# Side-chain swaps in a minibinder against ribonuclease P protein

The target is the ribonuclease P protein component from Barnesiella.

Target sequence: MNDHKLPKNEKLCSRTAIDRLFAEGSSFIVYPIRVVYRIDDSESAPPRFFINIPKRNFKRAVKRVYLRRRIREAYRLNKQILTEPLSRQSRTAHLAFLYLDKNLNDFHFIEKKVVEILERLARKIESQQTPS

Starting binder: DRRLRELEENLKQVLEFISDGKDTPALQKAKAALEDAIKNIGNYSYEELERTILRSMIAIVYADEQ

Computed backbone of the complex, before any changes:
């Protein structure tokens, strides 16, 4: 029931897919997280994402694991904000979350930022829909 | 021009982030591109500026793989 690992169908790990995300995608920041995203009209699948905690800010792996786990959990608890609009439009997304602060920040703070990110993405998806 | 101002702020933020840490050849190339984009911002389209930002961010991502 509760799984600590990201489901395979939500993990973005292909070098080709990651290259395409950054070549064709767009970005915005909800400090301290920058989001890179690409919306795909050609399929209806769960969004795929990865989380980057740059080693230049966090030399200790335990801190990077902490942040990655917190962002992943925040996404898991709130992902319907994004997945519901995508599903309604038969679309999917590829995402990257890049953590750009040197502070660890607690879960409450991280979840608020992730929710804001998901809400912004949902608005972008809905604003692209043309009335018929 | 609010969109241009936002792009300039993003370019500077990424440049500052890259400059504060370990250097690699890919990050040096990204730094040079960011510096050029900021200095000559009027010569670039919004699309070109966004591409420079994203190209710089992927250099950060791949620097962590090694």
């Amino acid at each position: 029931m509760n799984d600590h690992k990201l489901p395979k169908n939500e993990k973005l790990c292909s070098r080709t897919a990651i290259d395409r995300l950054f070549a064709e995608g767009s970005s915005f920041i909800v400090y301290p997280i920058r989001v890179v995203y690409r919306i795909d009209d050609s399929e209806s699948a769960p969004p795929r994402f990865f989380i980057n905690i740059p080693k230049r800010n966090f030399k200790r792996a335990v801190k990077r694991v902490y942040l990655r786990r917190r962002i992943r959990e925040a996404y898991r608890l709130n992902k319907q904000i994004l997945t519901e609009p995508l599903s309604r439009q038969s679309r999917t997304a590829h995402l990257a979350f890049l953590y750009l602060d040197k502070n660890l920040n607690d879960f409450h703070f991280i979840e608020k930022k992730v929710v804001e990110i998901l809400e912004r993405l949902a608005r972008k998806i809905e604003s692209q829909q043309t009335p018929s | 021009d609010r969109r241009l101002r936002e792009l300039e702020e993003n370019l500077k933020q990424v440049l500052e982030f890259i400059s504060d840490g370990k250097d690699t050849p890919a990050l040096q190339k990204a730094k040079a591109a960011l510096e050029d984009a900021i200095k000559n911002i009027g010569n670039y389209s919004y699309e070109e500026l966004e591409r420079t930002i994203l190209r710089s961010m992927i250099a950060i991502v791949y620097a962590d793989e090694q």

All complexes here are computed models, so every binding outcome is a prediction rather than a measurement.

1. Grafting the swap Asp64 to Glu onto the starting binder loosens its predicted grip on the target. In the binder's third helix, Asp64 hydrogen-bonds to target Asn52 and lies against target Pro54 and Lys55. Glu keeps the latter contacts but loses Asn52, and bonds from elsewhere in the binder to target Arg34 and Arg56 also go. The charge is the same, so the extra length is the likely problem.

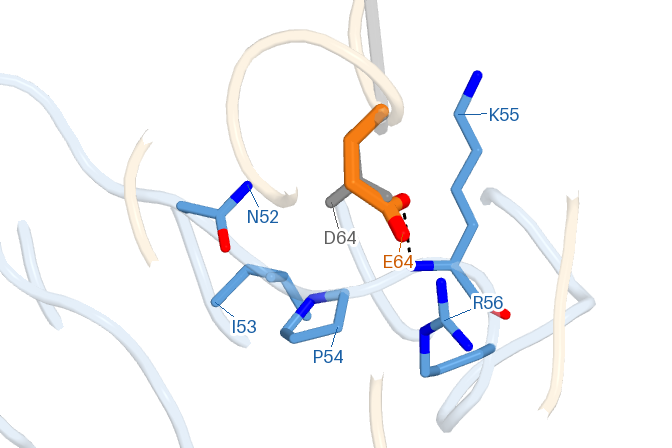
Asp64 to Glu near target Asn52, Pro54 and Lys55, with the old side chain gray, the new one orange and target residues blue. Dashes in these pictures mark polar contacts in a single prediction; the discussion ignores those that don't recur across predictions.

2. Following Phe17 to Tyr, Ile18 to Ala and Tyr62 to Phe, predicted affinity decreases. In the first helix, Phe17 touches target Pro54, Arg56, Asn57 and Leu100, whereas Tyr keeps only Arg56, making a backbone bond to it as binder position 18 loses one. Phe62, lacking the hydroxyl, gives up hydrogen bonds to target Arg15 and Asp19. Any of these losses could contribute.

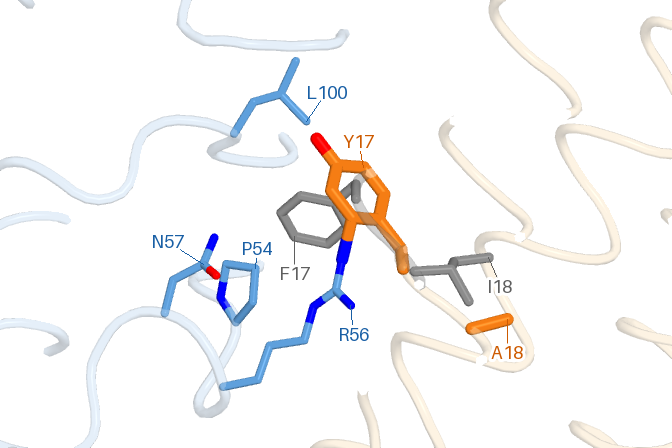
Phe17 to Tyr and Ile18 to Ala near target Pro54, Arg56, Asn57 and Leu100.

3. It would seem that Ile53 to Asn with Leu54 to Ile leaves modelled affinity much lower. In the third helix, Asn53 gains a hydrogen bond to target Ser27, but Ile54 loses the leucine's contacts with target Gly25 and Val36. Binder Asn10 and Gln13 also stop bonding to target Arg34, suggesting a wider disturbance.

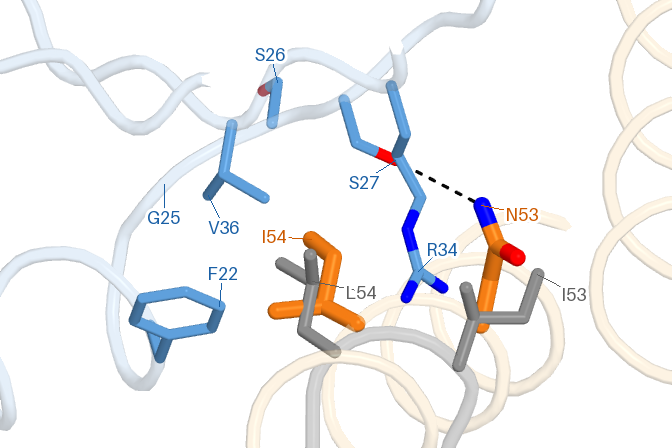
Ile53 to Asn and Leu54 to Ile near target Phe22, Ser27 and Val36.

4. The candidate with Asn10 to Phe, Asp64 to Ala and Glu65 to Ala is predicted to perform far worse than the running best. It cannot be placed reliably on the target, so its contacts are unknown. The swaps remove side chains that hydrogen-bond to target Arg34 and Asn52, a plausible cost.

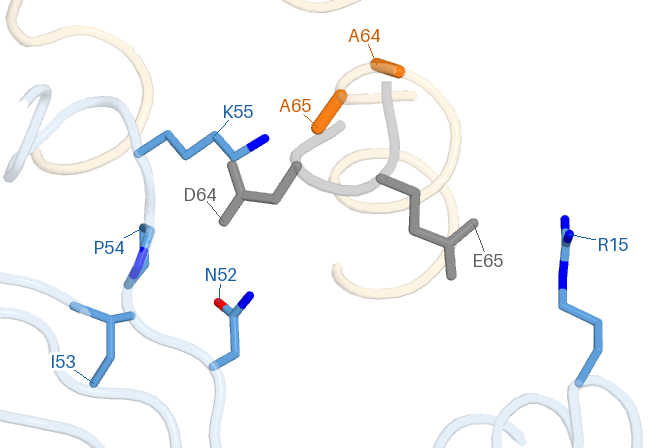
Asp64 to Ala and Glu65 to Ala, overlaid on the earlier pose, near target Arg15, Asn52 and Lys55.

5. The computed effect of Phe17 to Tyr, Leu27 to Ile and Met57 to Arg on binding is strongly detrimental. No dependable binding arrangement emerges. Leu27, in the binder's second helix, hardly reaches the target, but Met57 sits among target Phe22, Arg34 and Leu98. Arginine may be unwelcome beside hydrophobic groups and another positive charge, though its share of the loss is unknown.

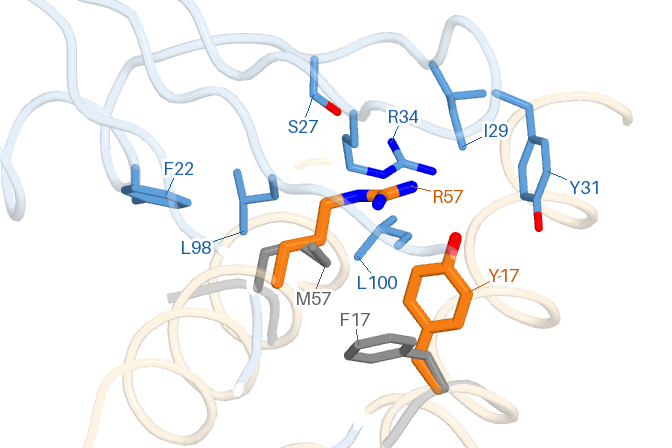
Phe17 to Tyr and Met57 to Arg, overlaid on the earlier pose, near target Phe22, Arg34, Leu98 and Leu100.

6. For Asp20 to Gln with Arg51 to Glu, the model expects binding to fall sharply. In the running best, loop residue Asp20 forms a salt bridge with target Lys102, and Arg51 bonds to the backbone of target Ala23 and Gly25. Glutamate cannot donate such hydrogen bonds, which may matter, but the candidate's placement is too uncertain to tell.

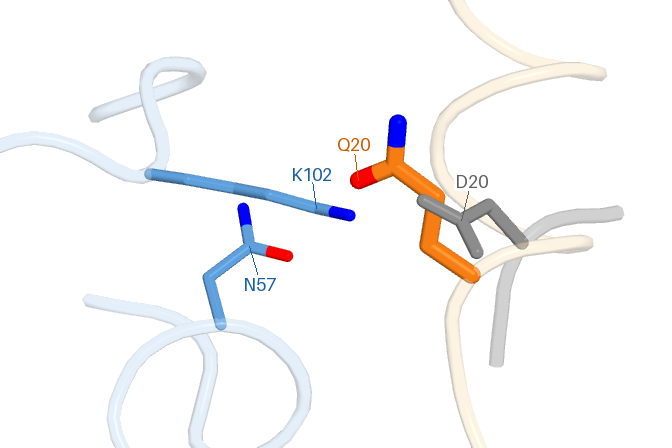
Asp20 to Gln near target Asn57 and Lys102.

7. Grafting Ile58 to Leu and Tyr62 to Arg onto the running best improves its predicted grip. Leu58 stays against target Phe22, although both positions lose contact with target Ile18. Arg62 replaces the tyrosine's hydrogen bonds with a salt bridge to target Asp19, which may outweigh sitting near the like charge of target Arg15. Both swaps are carried forward.

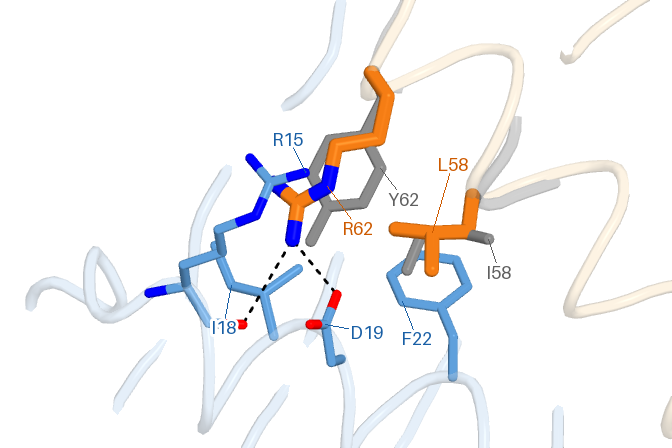
Ile58 to Leu and Tyr62 to Arg near target Arg15, Ile18, Asp19 and Phe22.

8. Following Asp20 to Asn, Arg51 to Lys and Met57 to Ile, predicted affinity is roughly maintained. The salt bridge to target Lys102 disappears, as do the bonds from position 51 to the target backbone, while Ile57 keeps the methionine's partners and adds target Val36. Either the losses are cheap or the added contact offsets them. The running best stands.

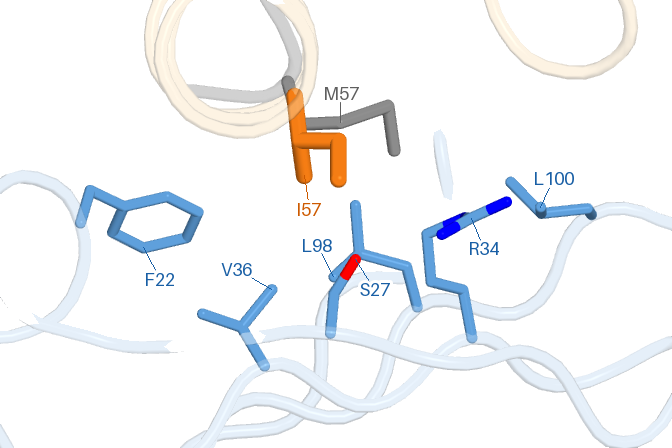
Met57 to Ile near target Phe22, Arg34, Val36 and Leu98.

9. Ile53 to Leu with Leu54 to Phe would seem to leave computed affinity lower. Position 53 only grazes target Arg34 either way. Phe54 keeps the leucine's contacts and adds target Ser27, but binder Glu50 loses its bond to that residue's backbone. The larger ring may crowd this patch.

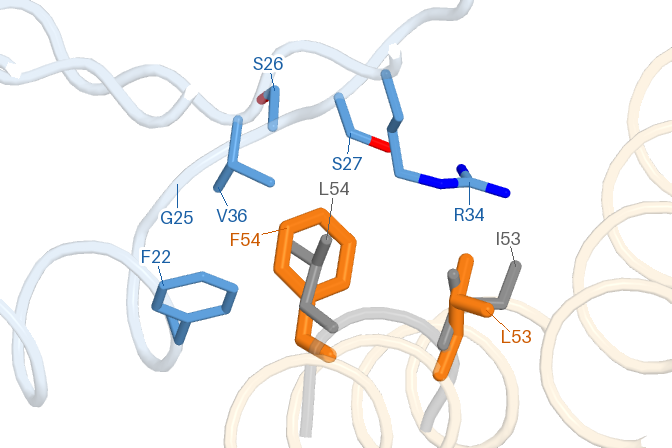
Ile53 to Leu and Leu54 to Phe near target Phe22, Ser27, Arg34 and Val36.

10. With Leu54 to Ala and Leu58 to Phe, the modelled binder performs far worse than the running best. Alanine scarcely reaches target Phe22, Gly25 and Val36, while Phe58 extends to target Ile18 and Asp19. Binder Glu50 and Arg51 lose bonds to the backbone of target Ser27 and Ala23, respectively, so redistributing bulk may unseat the helix.

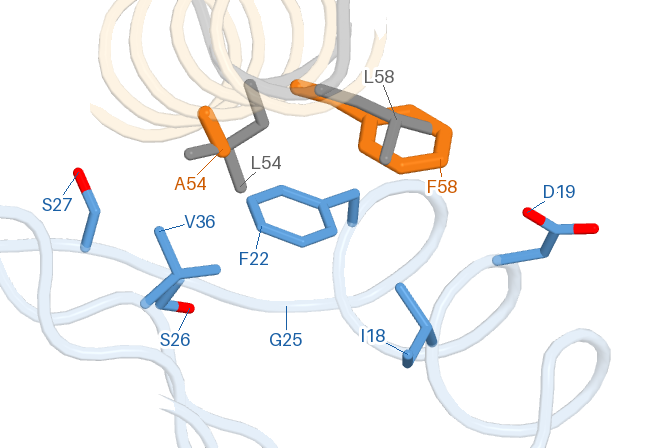
Leu54 to Ala and Leu58 to Phe near target Ile18, Asp19, Phe22 and Val36.

11. The predicted effect of Met57 to Leu on binding is about neutral. Leucine meets the same target residues, Phe22, Arg34 and Leu98, so a similarly sized hydrophobic side chain appears sufficient. The running best keeps methionine.

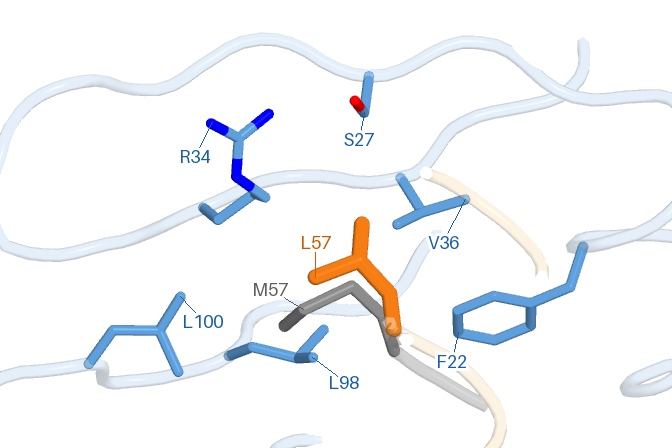
Met57 to Leu near target Phe22, Arg34 and Leu98.

12. For Asp20 to Ser, the model expects binding to hold. Serine gives up the salt bridge to target Lys102 and merely brushes target Arg56, implying that this loop's charge pair contributes little. The swap is not kept.

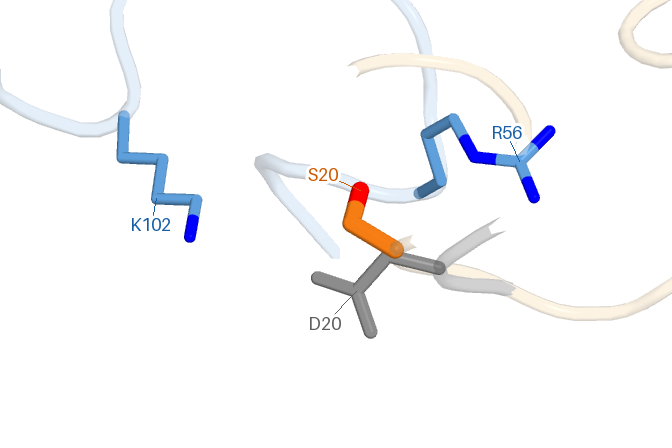
Asp20 to Ser near target Arg56 and Lys102.

13. Grafting Asp20 to Ser and Leu58 to Thr onto the running best loosens its modelled grip. Since Ser20 alone is neutral, Thr58 is the likely cause. Shorter and more polar than leucine, it nearly loses touch with target Phe22, and the bond from binder Glu50 to target Ser27 goes too.

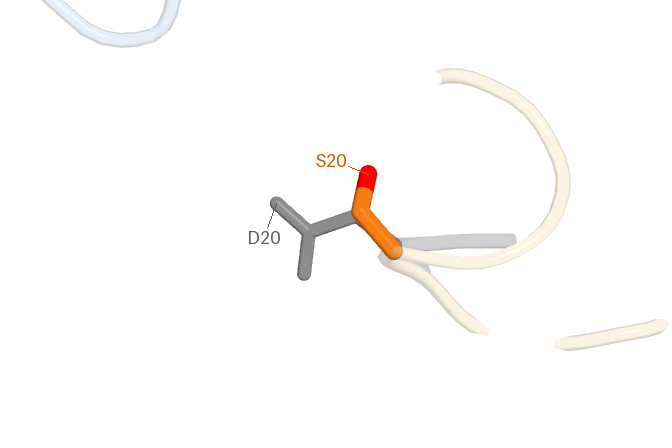
Asp20 to Ser, with the old binder overlaid on the new pose.

14. Following Asn10 to Ser, predicted affinity increases relative to the running best. Both side chains hydrogen-bond from the first helix to target Arg34, so the contacts do not explain the gain. Ser10 is carried forward.

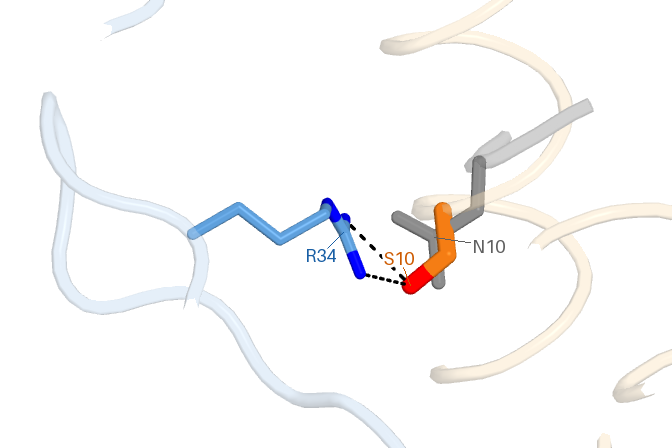
Asn10 to Ser near target Arg34.

15. It would seem that Asp23 to Ser, Leu54 to Thr and Met57 to Leu leave predicted affinity higher. Thr54 gives up target Gly25, Ser26 and Val36 but stays against target Phe22 and hydrogen-bonds to its backbone, a pairing suited to threonine's methyl and hydroxyl groups. Leu57, neutral alone earlier, keeps target Phe22, Arg34 and Leu98 but not Val36. Binder loop position 23 has no lasting target contact in either form. The new bond is a plausible cause, though no candidate isolates it. All three swaps are carried forward.

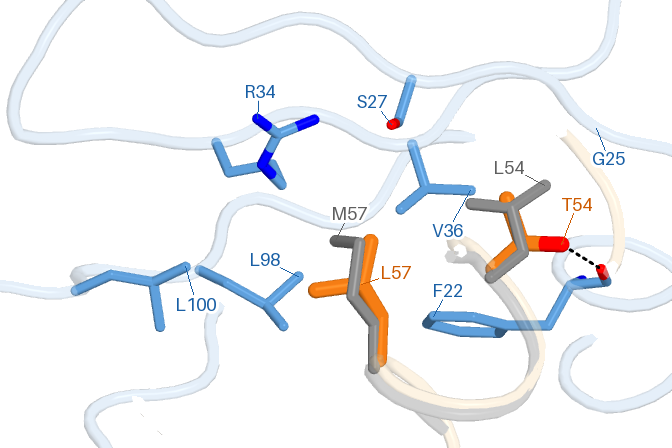
Leu54 to Thr and Met57 to Leu near target Phe22, Arg34, Val36 and Leu98.

16. The Ser19 to Asn form is predicted to perform on a par with the running best. Neither side chain, at the end of the binder's first helix, engages the target steadily. Binder Arg51 loses its bond to the backbone of target Phe22 at no evident cost. Ser19 stays.

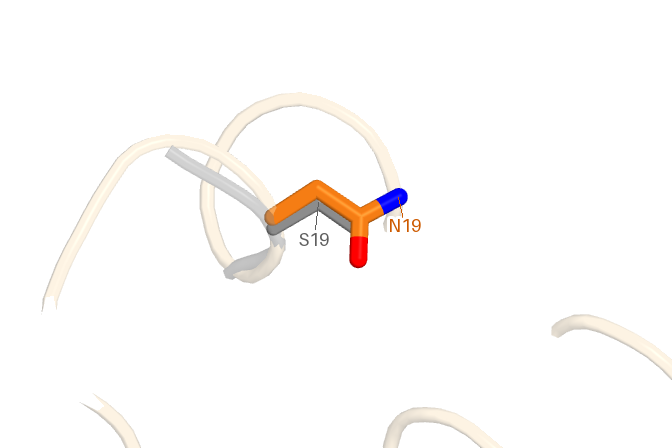
Ser19 to Asn on the binder.

17. The computed effect of Lys22 to Tyr on binding is essentially neutral. This binder loop residue bonds to target Arg56 through its backbone, which tyrosine does too. Binder Asp20 gains a backbone bond to the same arginine without clear benefit, and Lys22 stays.

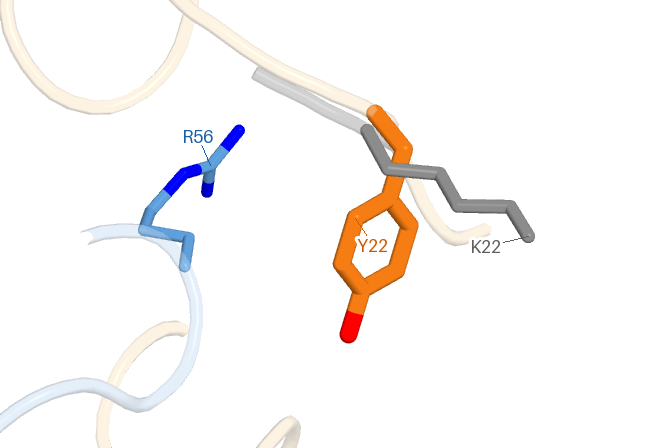
Lys22 to Tyr near target Arg56.

The best design overall is candidate 15, which carries Asn10 to Ser, Asp23 to Ser, Leu54 to Thr, Met57 to Leu, Ile58 to Leu and Tyr62 to Arg. It is predicted to bind far better than the start, and its interface is modelled with confidence.

Final binder: DRRLRELEESLKQVLEFISDGKSTPALQKAKAALEDAIKNIGNYSYEELERTITRSLLAIVRADEQ

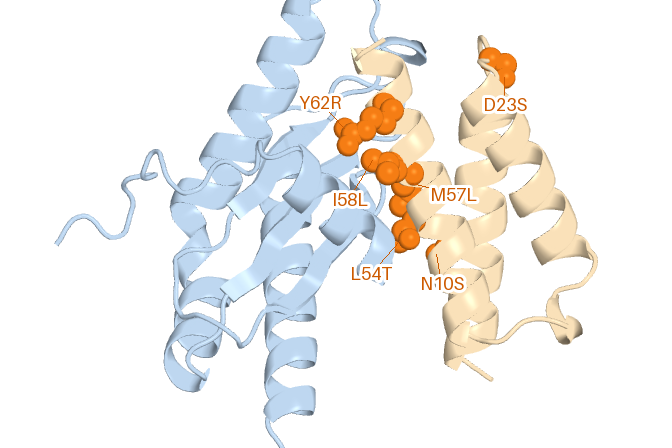
The final complex, with the target pale blue, the binder pale orange and side chains that differ from the start as orange spheres.

The predictions favor a third helix that meets target Phe22 with moderately sized side chains: Thr at binder position 54, Leu or Met at 57 (Ile also seems tolerated) and Leu at 58. Further along, they favor Arg62 opposite target Asp19 and the short Asp64 at target Asn52. In the first helix, they favor Ser10 at target Arg34, with Phe17 retained against target Pro54, Arg56 and Leu100. Binder Val61 contacts target Phe50, Asn52 and Leu98 but is never varied, while binder positions 19, 20 and 22 tolerate the single swaps tried.

The predictions argue against Glu at binder position 64 and Thr at 58. Tyr17, Glu51, Arg57, Phe58 and Ala, Ile or Phe at 54 also look best avoided, although each is seen only alongside other swaps.